# Minibinder variants against a Nocardia DUF4254 domain-containing protein

Target sequence: MSAPTIGVLPTAPQLLSAFQGRRFEDRELLRSAHALAELHARRAQLADAHLLAEIDCRRSELVDDIDEWIAHEVPVHRPDAALHTESLGAVVDRMARSWVDANQAIDSAGPRSDTTHKHWYHLAELVDGYTDLVTDVAGGRRRLPGR

Starting binder, 94 residues: MSLKEELKKKALEVAKKVIEEEKEEVKEEGLEVDYLILMLIVRANGKVYPLLFEKKDDEIDLVYDDADEEDLEPVIEEIENGNVDIQVIPVYKN

Backbone model:
């Protein structure tokens, strides 16, 4: 039945596929990642403060869902491992926003504009940081914030 | 050939190979791909170097790299060794 918990966290490619709505494994974390990207895309097209607040409330719920899942499914092997201070849900939310910003920049300014390059570079930095984080968590060198 | 041109050549070789391998994977039923963005992430010297390619129709172009002259040889070496993280991102027609 269960796989080892070390392989429980998605890779950056899996997250990016979920943000795109491409074929991704039907797992709670990836479903939440997809939903976050959809919310960021919708948020970018709105100006009404009431609607924006509703979207931000839903984003918060998804971040909490991810963090709750992490608390149950990702064991802390070494309680003295270095603490990563941002929750994984918050990390995924920032990546989803960065994905949406980069994708929308292609649409508005084209793939070769300085604005598009800036957004894609930022996304690349987040992808690299996420990969380092999940690798360190799996190796016991870092721990995610608990509940 | 300059190191910048060598970087571009080596990165294009990787990008073309990835596109050919991913060709059928990027298609989705009922959607047409307008163009592809490839993001190659190279880690060298403790830094991250994104290389961005656009493929539209049969042309693939390197549209972004941010490696300084002093970093070009290490980046090229990592590409030659296959130490790249690759994302293929289709942009679909509306």
């Amino acid at each position: 039945m269960s796989a080892p918990t070390i392989g429980v966290l998605p890779t950056a490619p899996q997250l990016l596929s979920a943000f795109q709505g491409r074929r991704f494994e039907d797992r709670e974390l990836l479903r939440s990642a997809h939903a976050l990207a959809e919310l960021h895309a919708r948020r970018a097209q709105l100006a009404d403060a009431h609607l924006l607040a509703e979207i931000d409330c839903r984003r918060s719920e998804l971040v909490d869902d991810i963090d709750e899942w992490i608390a149950h499914e990702v064991p802390v092997h070494r309680p003295d491992a270095a603490l990563h201070t941002e929750s994984l849900g918050a990390v995924v939310d920032r990546m989803a926003r960065s994905w949406v910003d980069a994708n929308q920049a292609i649409d508005s300014a084209g793939p070769r504009s300085d604005t598009t390059h800036k957004h894609w570079y930022h996304l690349a930095e987040l992808v690299d940081g996420y990969t380092d984080l999940v690798t360190d968590v799996a190796g016991g060198r870092r721990r995610l914030p608990g509940r | 050939m300059s190191l910048k041109e060598e970087l571009k050549k080596k990165a294009l070789e990787v990008a073309k190979k990835v596109i050919e391998e991913e060709k059928e994977e990027v298609k989705e039923e009922g959607l047409e791909v307008d163009y592809l963005i490839l993001m190659l992430i190279v880690r060298a010297n403790g830094k991250v170097y994104p290389l961005l390619f656009e493929k539209k129709d049969d042309e693939i172009d390197l549209v972004y790299d941010d490696a300084d002259e002093e970093d070009l040889e290490p980046v090229i070496e990592e590409i030659e060794n296959g130490n790249v993280d690759i994302q293929v991102i289709p942009v679909y027609k509306n």

The site on the target, a DUF4254 domain-containing protein from Nocardia, was mostly helical. It combined nonpolar and aromatic residues (P13, L16, I106, W120, Y121, A124, V127) with polar Q20 and H117 and acidic E125, D128 and D132. Target loops added R22, R23, P111 and R112.

None of these binders was made or assayed, and all structures and outcomes are computed predictions.

## Round 1: R43A

Predicted affinity after R43A stood below that of the starting design. Neither version settled into a reliable pose on the target, so no specific contact explained the result. The change removed a long, positively charged side chain from binder strand 1, and it was not kept.

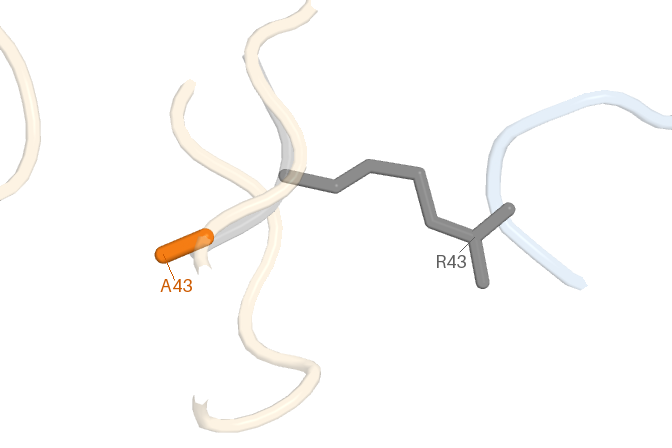
R43A, with the old binder laid onto the new pose, the old side chain in gray and the new in orange; target residues, blue in close-ups, are too distant to appear here. Each close-up shows one of several predicted models, with close polar atoms joined by dashes; the text follows the consensus of the predictions, so the two can differ.

## Round 2: Q87Y

Q87Y, in strand 4, gave a binder likely on par with the current lead. The binding geometry was uncertain with either residue, so the models could not show how the aromatic ring and hydroxyl compared with the amide. The starting design remained the lead.

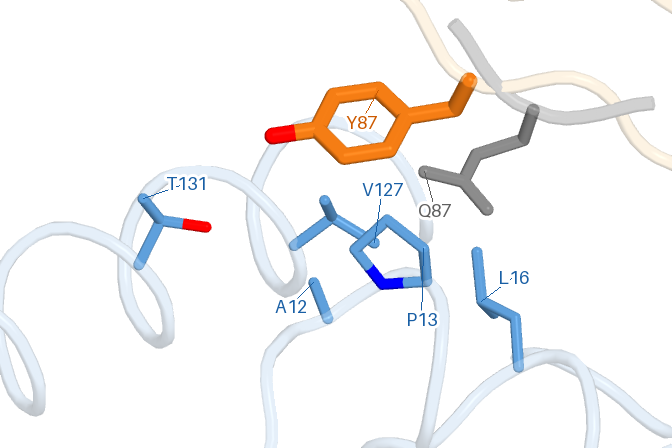
Q87Y with target residues A12, P13, L16, V127 and T131.

## Round 3: M39D

After M39D, the computed affinity for the target was lower. No dependable contacts were available for this strand 1 position before or after. Replacing flexible, nonpolar methionine with a short acid may have made the strand more costly to bury, and methionine was retained.

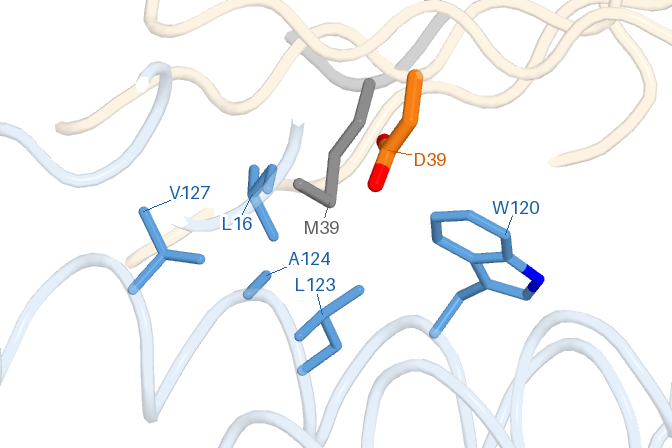
M39D with target residues L16, W120, L123, A124 and V127.

## Round 4: I37V

With I37V, the predicted affinity of the binder for the target rose. The complex now had a well-defined pose, in which V37 on strand 1 rested against target I106 and W120.

Valine keeps the branched, nonpolar character of isoleucine but is one carbon smaller, which may have let the strand sit more comfortably against these bulky residues. This variant became the current lead.

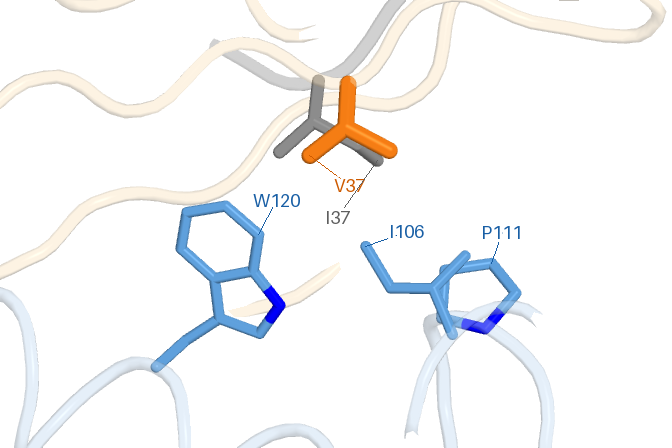
I37V with target residues I106, P111 and W120.

## Round 5: Y64N

When Y64N was introduced, the modelled complex was weaker. Y64 on strand 3 had leaned against target H117, whereas the asparagine variant could not be placed with confidence. The short amide probably lacked the reach and surface to cover the histidine ring, and the change was dropped.

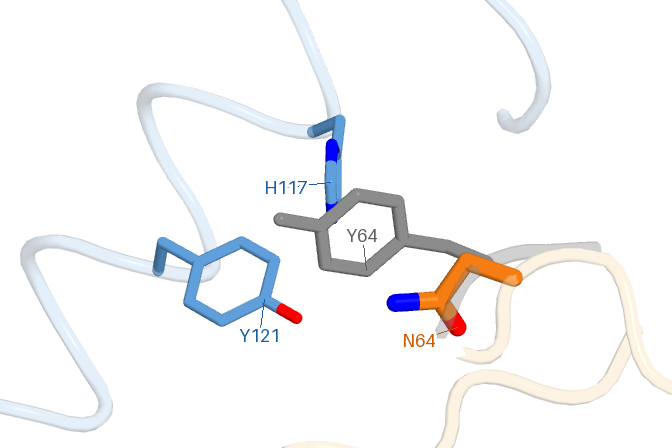
Y64N with target residues H117 and Y121.

## Round 6: P50Q

Expected affinity after P50Q stood below that of the current lead. P50 on strand 2 had nestled against target Y121 and A124, and with glutamine the pose became uncertain. Proline's compact ring often sits well against aromatic side chains, and a longer polar residue plausibly fitted this spot less well. Proline stayed.

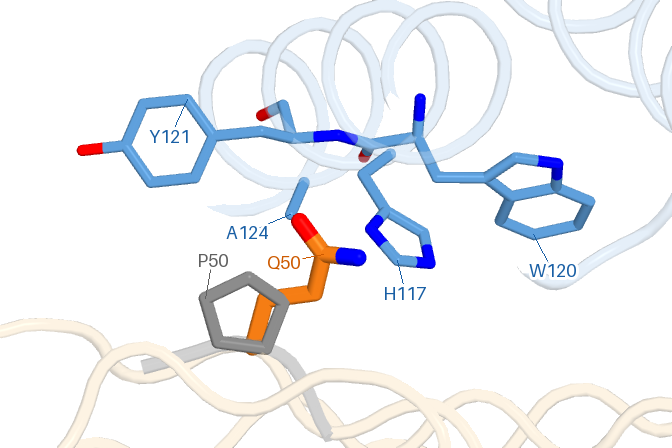
P50Q with target residues H117, W120, Y121 and A124.

## Round 7: Q87L

Q87L made what was likely a far poorer binder than the current lead. Q87 had touched target P13 and L16, but the leucine variant had no trustworthy binding geometry and was set aside.

Those nonpolar contacts alone did not explain the loss. Leucine's shape or its lack of a hydrogen-bonding group may have mattered. Tyrosine, tolerated in round 2, has such a group, although it was tried in a design with an already uncertain pose.

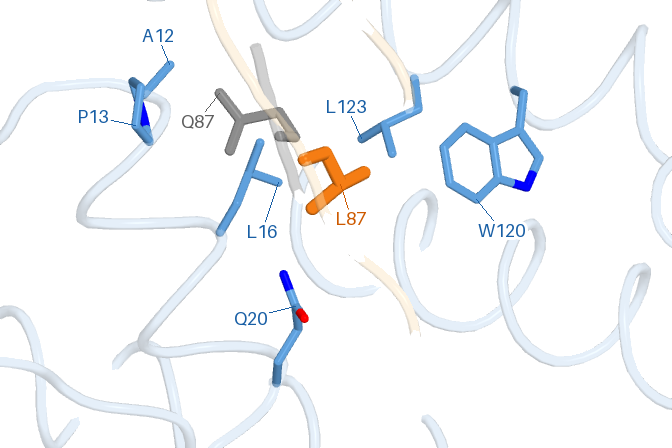
Q87L with target residues including P13, L16, Q20 and W120.

## Round 8: I41R

After I41R, the predicted affinity was much lower. I41 on strand 1 had covered target A124 and V127, and the arginine variant lost its defined pose. These small nonpolar residues probably offered too little room for arginine and no compensation for burying its charge. Isoleucine was kept.

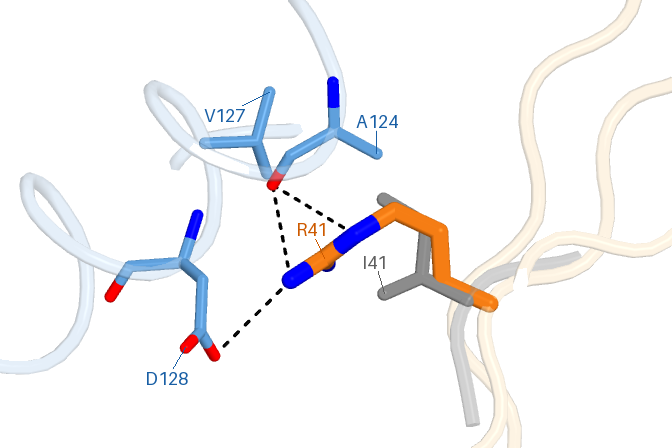
I41R with target residues A124, V127 and D128.

## Round 9: V48K

With V48K, the computed affinity fell sharply. V48 on strand 2 had sat against target A124 and D128, while lysine left the complex without a reliable arrangement.

Lysine can pair with an acid such as target D128, but the result suggested that a compact nonpolar fit against the helix mattered more here than opposite charge. The lead was unchanged.

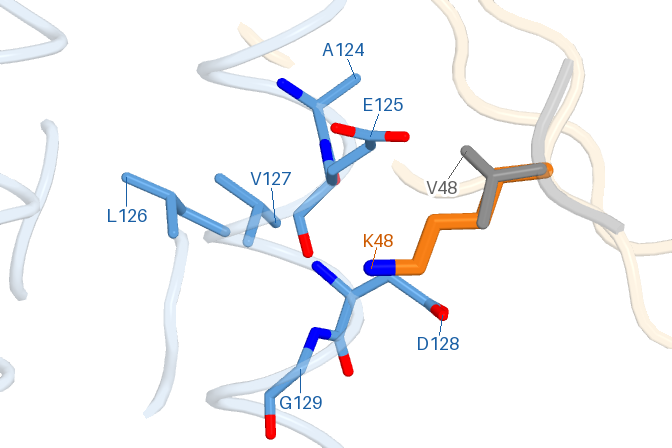
V48K, with the variant laid onto the earlier design's pose, near target residues including A124, E125, V127 and D128.

## Round 10: L52Y

When L52Y was introduced, the complex was predicted to be weaker. L52 on strand 2 had contacted target W120, and tyrosine reached both W120 and H117. Elsewhere, binder E25 gained a salt bridge to target R23 and binder V48 met target E125, while binder M39 and Q87 lost touch with target A124 and P13, respectively.

The larger ring may have shifted the binder enough to spoil packing that was worth more than the additions. The change was not kept.

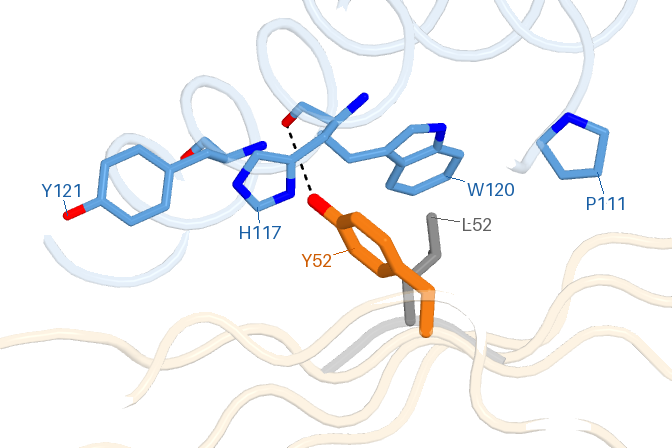
L52Y with target residues P111, H117, W120 and Y121.

## Round 11: Y64R

Predicted affinity after Y64R stood about level with that of the current lead. Arginine preserved the contact with target H117 and added a salt bridge to target D114. Binder D66 also gained a hydrogen bond to that histidine, while binder Q87 parted from target P13.

Surface salt bridges often do little more than repay the cost of shedding water and ordering a flexible side chain, which may have been the case here. The lead kept tyrosine.

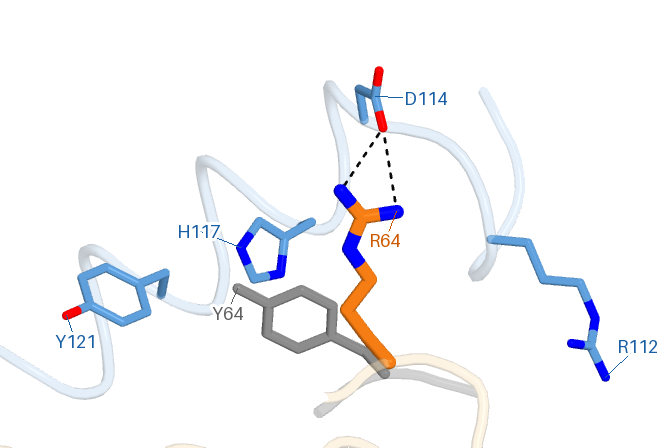
Y64R with target residues R112, D114, H117 and Y121.

## Round 12: D85I

D85I produced what was likely a far better binder than the current lead. D85 on strand 4 had only grazed target V127, whereas isoleucine lay against target P13. Exchanging a charge for a hydrocarbon side chain probably suited this nonpolar patch.

The wider interface shifted too. Binder V37 and V63 picked up target P111, and binder E25 met target R23. Binder V37, M39 and R43 gave up their packing against target W120, A124 and D128, respectively. D85I was carried forward alongside I37V.

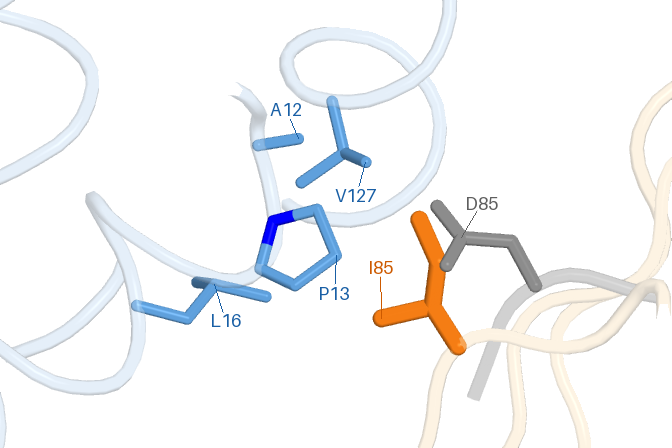
D85I with target residues A12, P13, L16 and V127.

## Round 13: V26A

After V26A, the modelled affinity was much lower. V26 on helix 1 had only brushed target R22, and alanine made no lasting target contact. Binder Q87, however, lost its packing against target Q20 and its hydrogen bonds to target W99 and the L16 backbone. It met target W120 instead, and binder E25 gained a salt bridge to target R22.

Valine may therefore have acted indirectly, supporting the binder's fold so that strand 4 lined up with the target. It was retained.

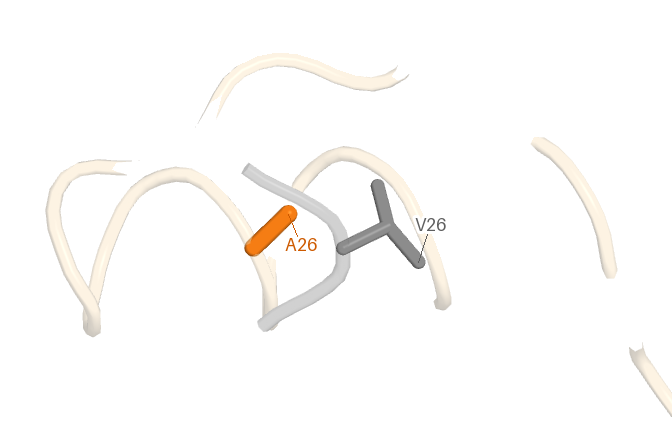
V26A, with the old binder laid onto the new pose and no target residue near enough to draw.

## Round 14: V37D

With V37D, the expected affinity fell steeply. V37 had been in contact with target I106 and P111, and the aspartate variant had no dependable pose. Neither target side chain can satisfy a carboxylate. Together with round 4, this suggested that the position needed to be nonpolar as well as small, and valine stayed.

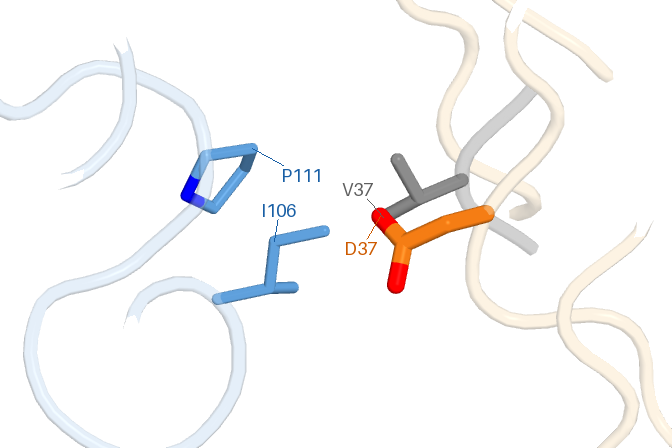
V37D with target residues I106 and P111.

## Round 15: Y64L

When Y64L was introduced, the computed complex was weaker. Leucine touched target H117 just as tyrosine had, so the contacts did not account for the difference. Tyrosine and arginine both offer long reach and a flat group that can lie against histidine, which might explain why the shorter leucine and asparagine did worse. The change was dropped.

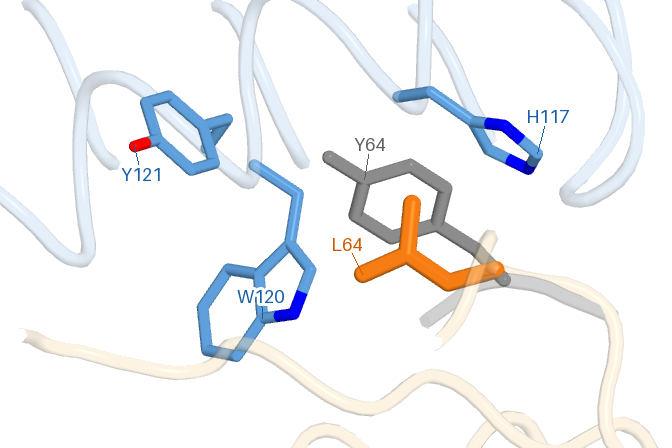
Y64L with target residues H117, W120 and Y121.

## Round 16: I86N

Predicted affinity after I86N stood above that of the current lead. Neither residue at this strand 4 position made a persistent target contact. Elsewhere, binder R43 gained contact with target T131, and binder V48 with target A124 and E125. The benefit was presumably indirect, perhaps a small adjustment of the sheet, and the change was kept.

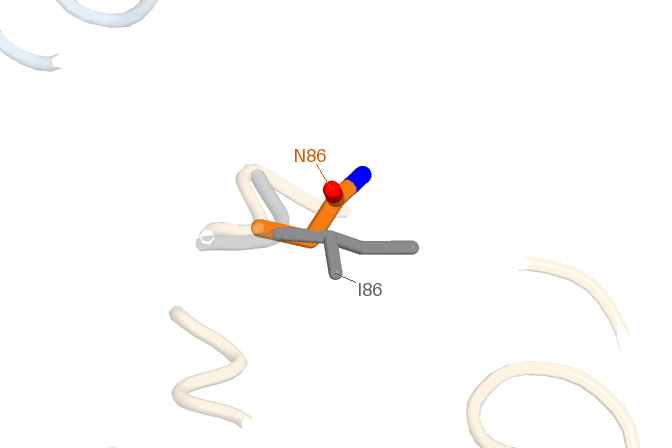
I86N, with no target residue near enough to draw.

## The best design and what the predictions favor

The best design combined I37V, D85I and I86N. It had a confidently modelled interface and was predicted to bind far better than the start.

Final sequence: MSLKEELKKKALEVAKKVIEEEKEEVKEEGLEVDYLVLMLIVRANGKVYPLLFEKKDDEIDLVYDDADEEDLEPVIEEIENGNVINQVIPVYKN

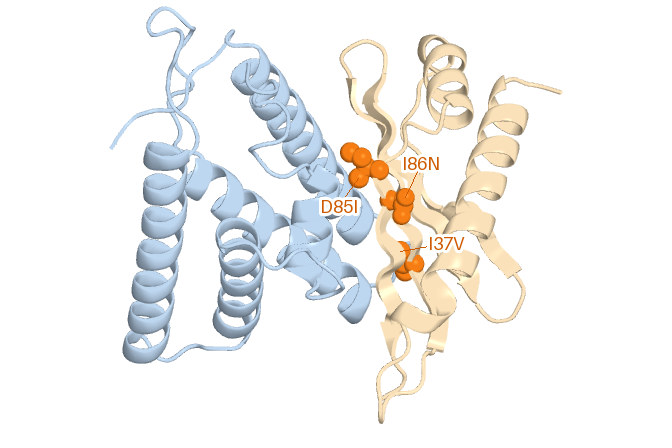
The whole final complex, with the target in pale blue, the binder in pale orange and the side chains that differ from the start as orange spheres.

The predictions favored a binder sheet with a closely fitted nonpolar face. Small, branched V37 met target I106 and P111, while binder M39, L52 and I89 gathered around target W120. Binder I41, V48 and P50 covered the helix around target A124, and binder I85 reached target P13.

Polar contacts surrounded that face. Binder Q87 hydrogen-bonded to target Q20, W99 and the L16 backbone, and binder R43 formed salt bridges with target D128 and D132. Binder E22 and E25 paired with target R22 and R23, and binder E54 and D61 with target R112, although these acids were never varied. Against target H117, the models preferred tyrosine or arginine at binder position 64. They also preferred valine at binder position 26 and asparagine at 86, despite little or no direct contact.

In the binder, the predictions argued against aspartate at 37, 39 or 85, and against long basic residues at 41 or 48 even with target acids nearby. They also disfavored glutamine at 50, tyrosine at 52, shorter side chains at 26, 43 or 64, and leucine in place of the hydrogen-bonding glutamine at 87.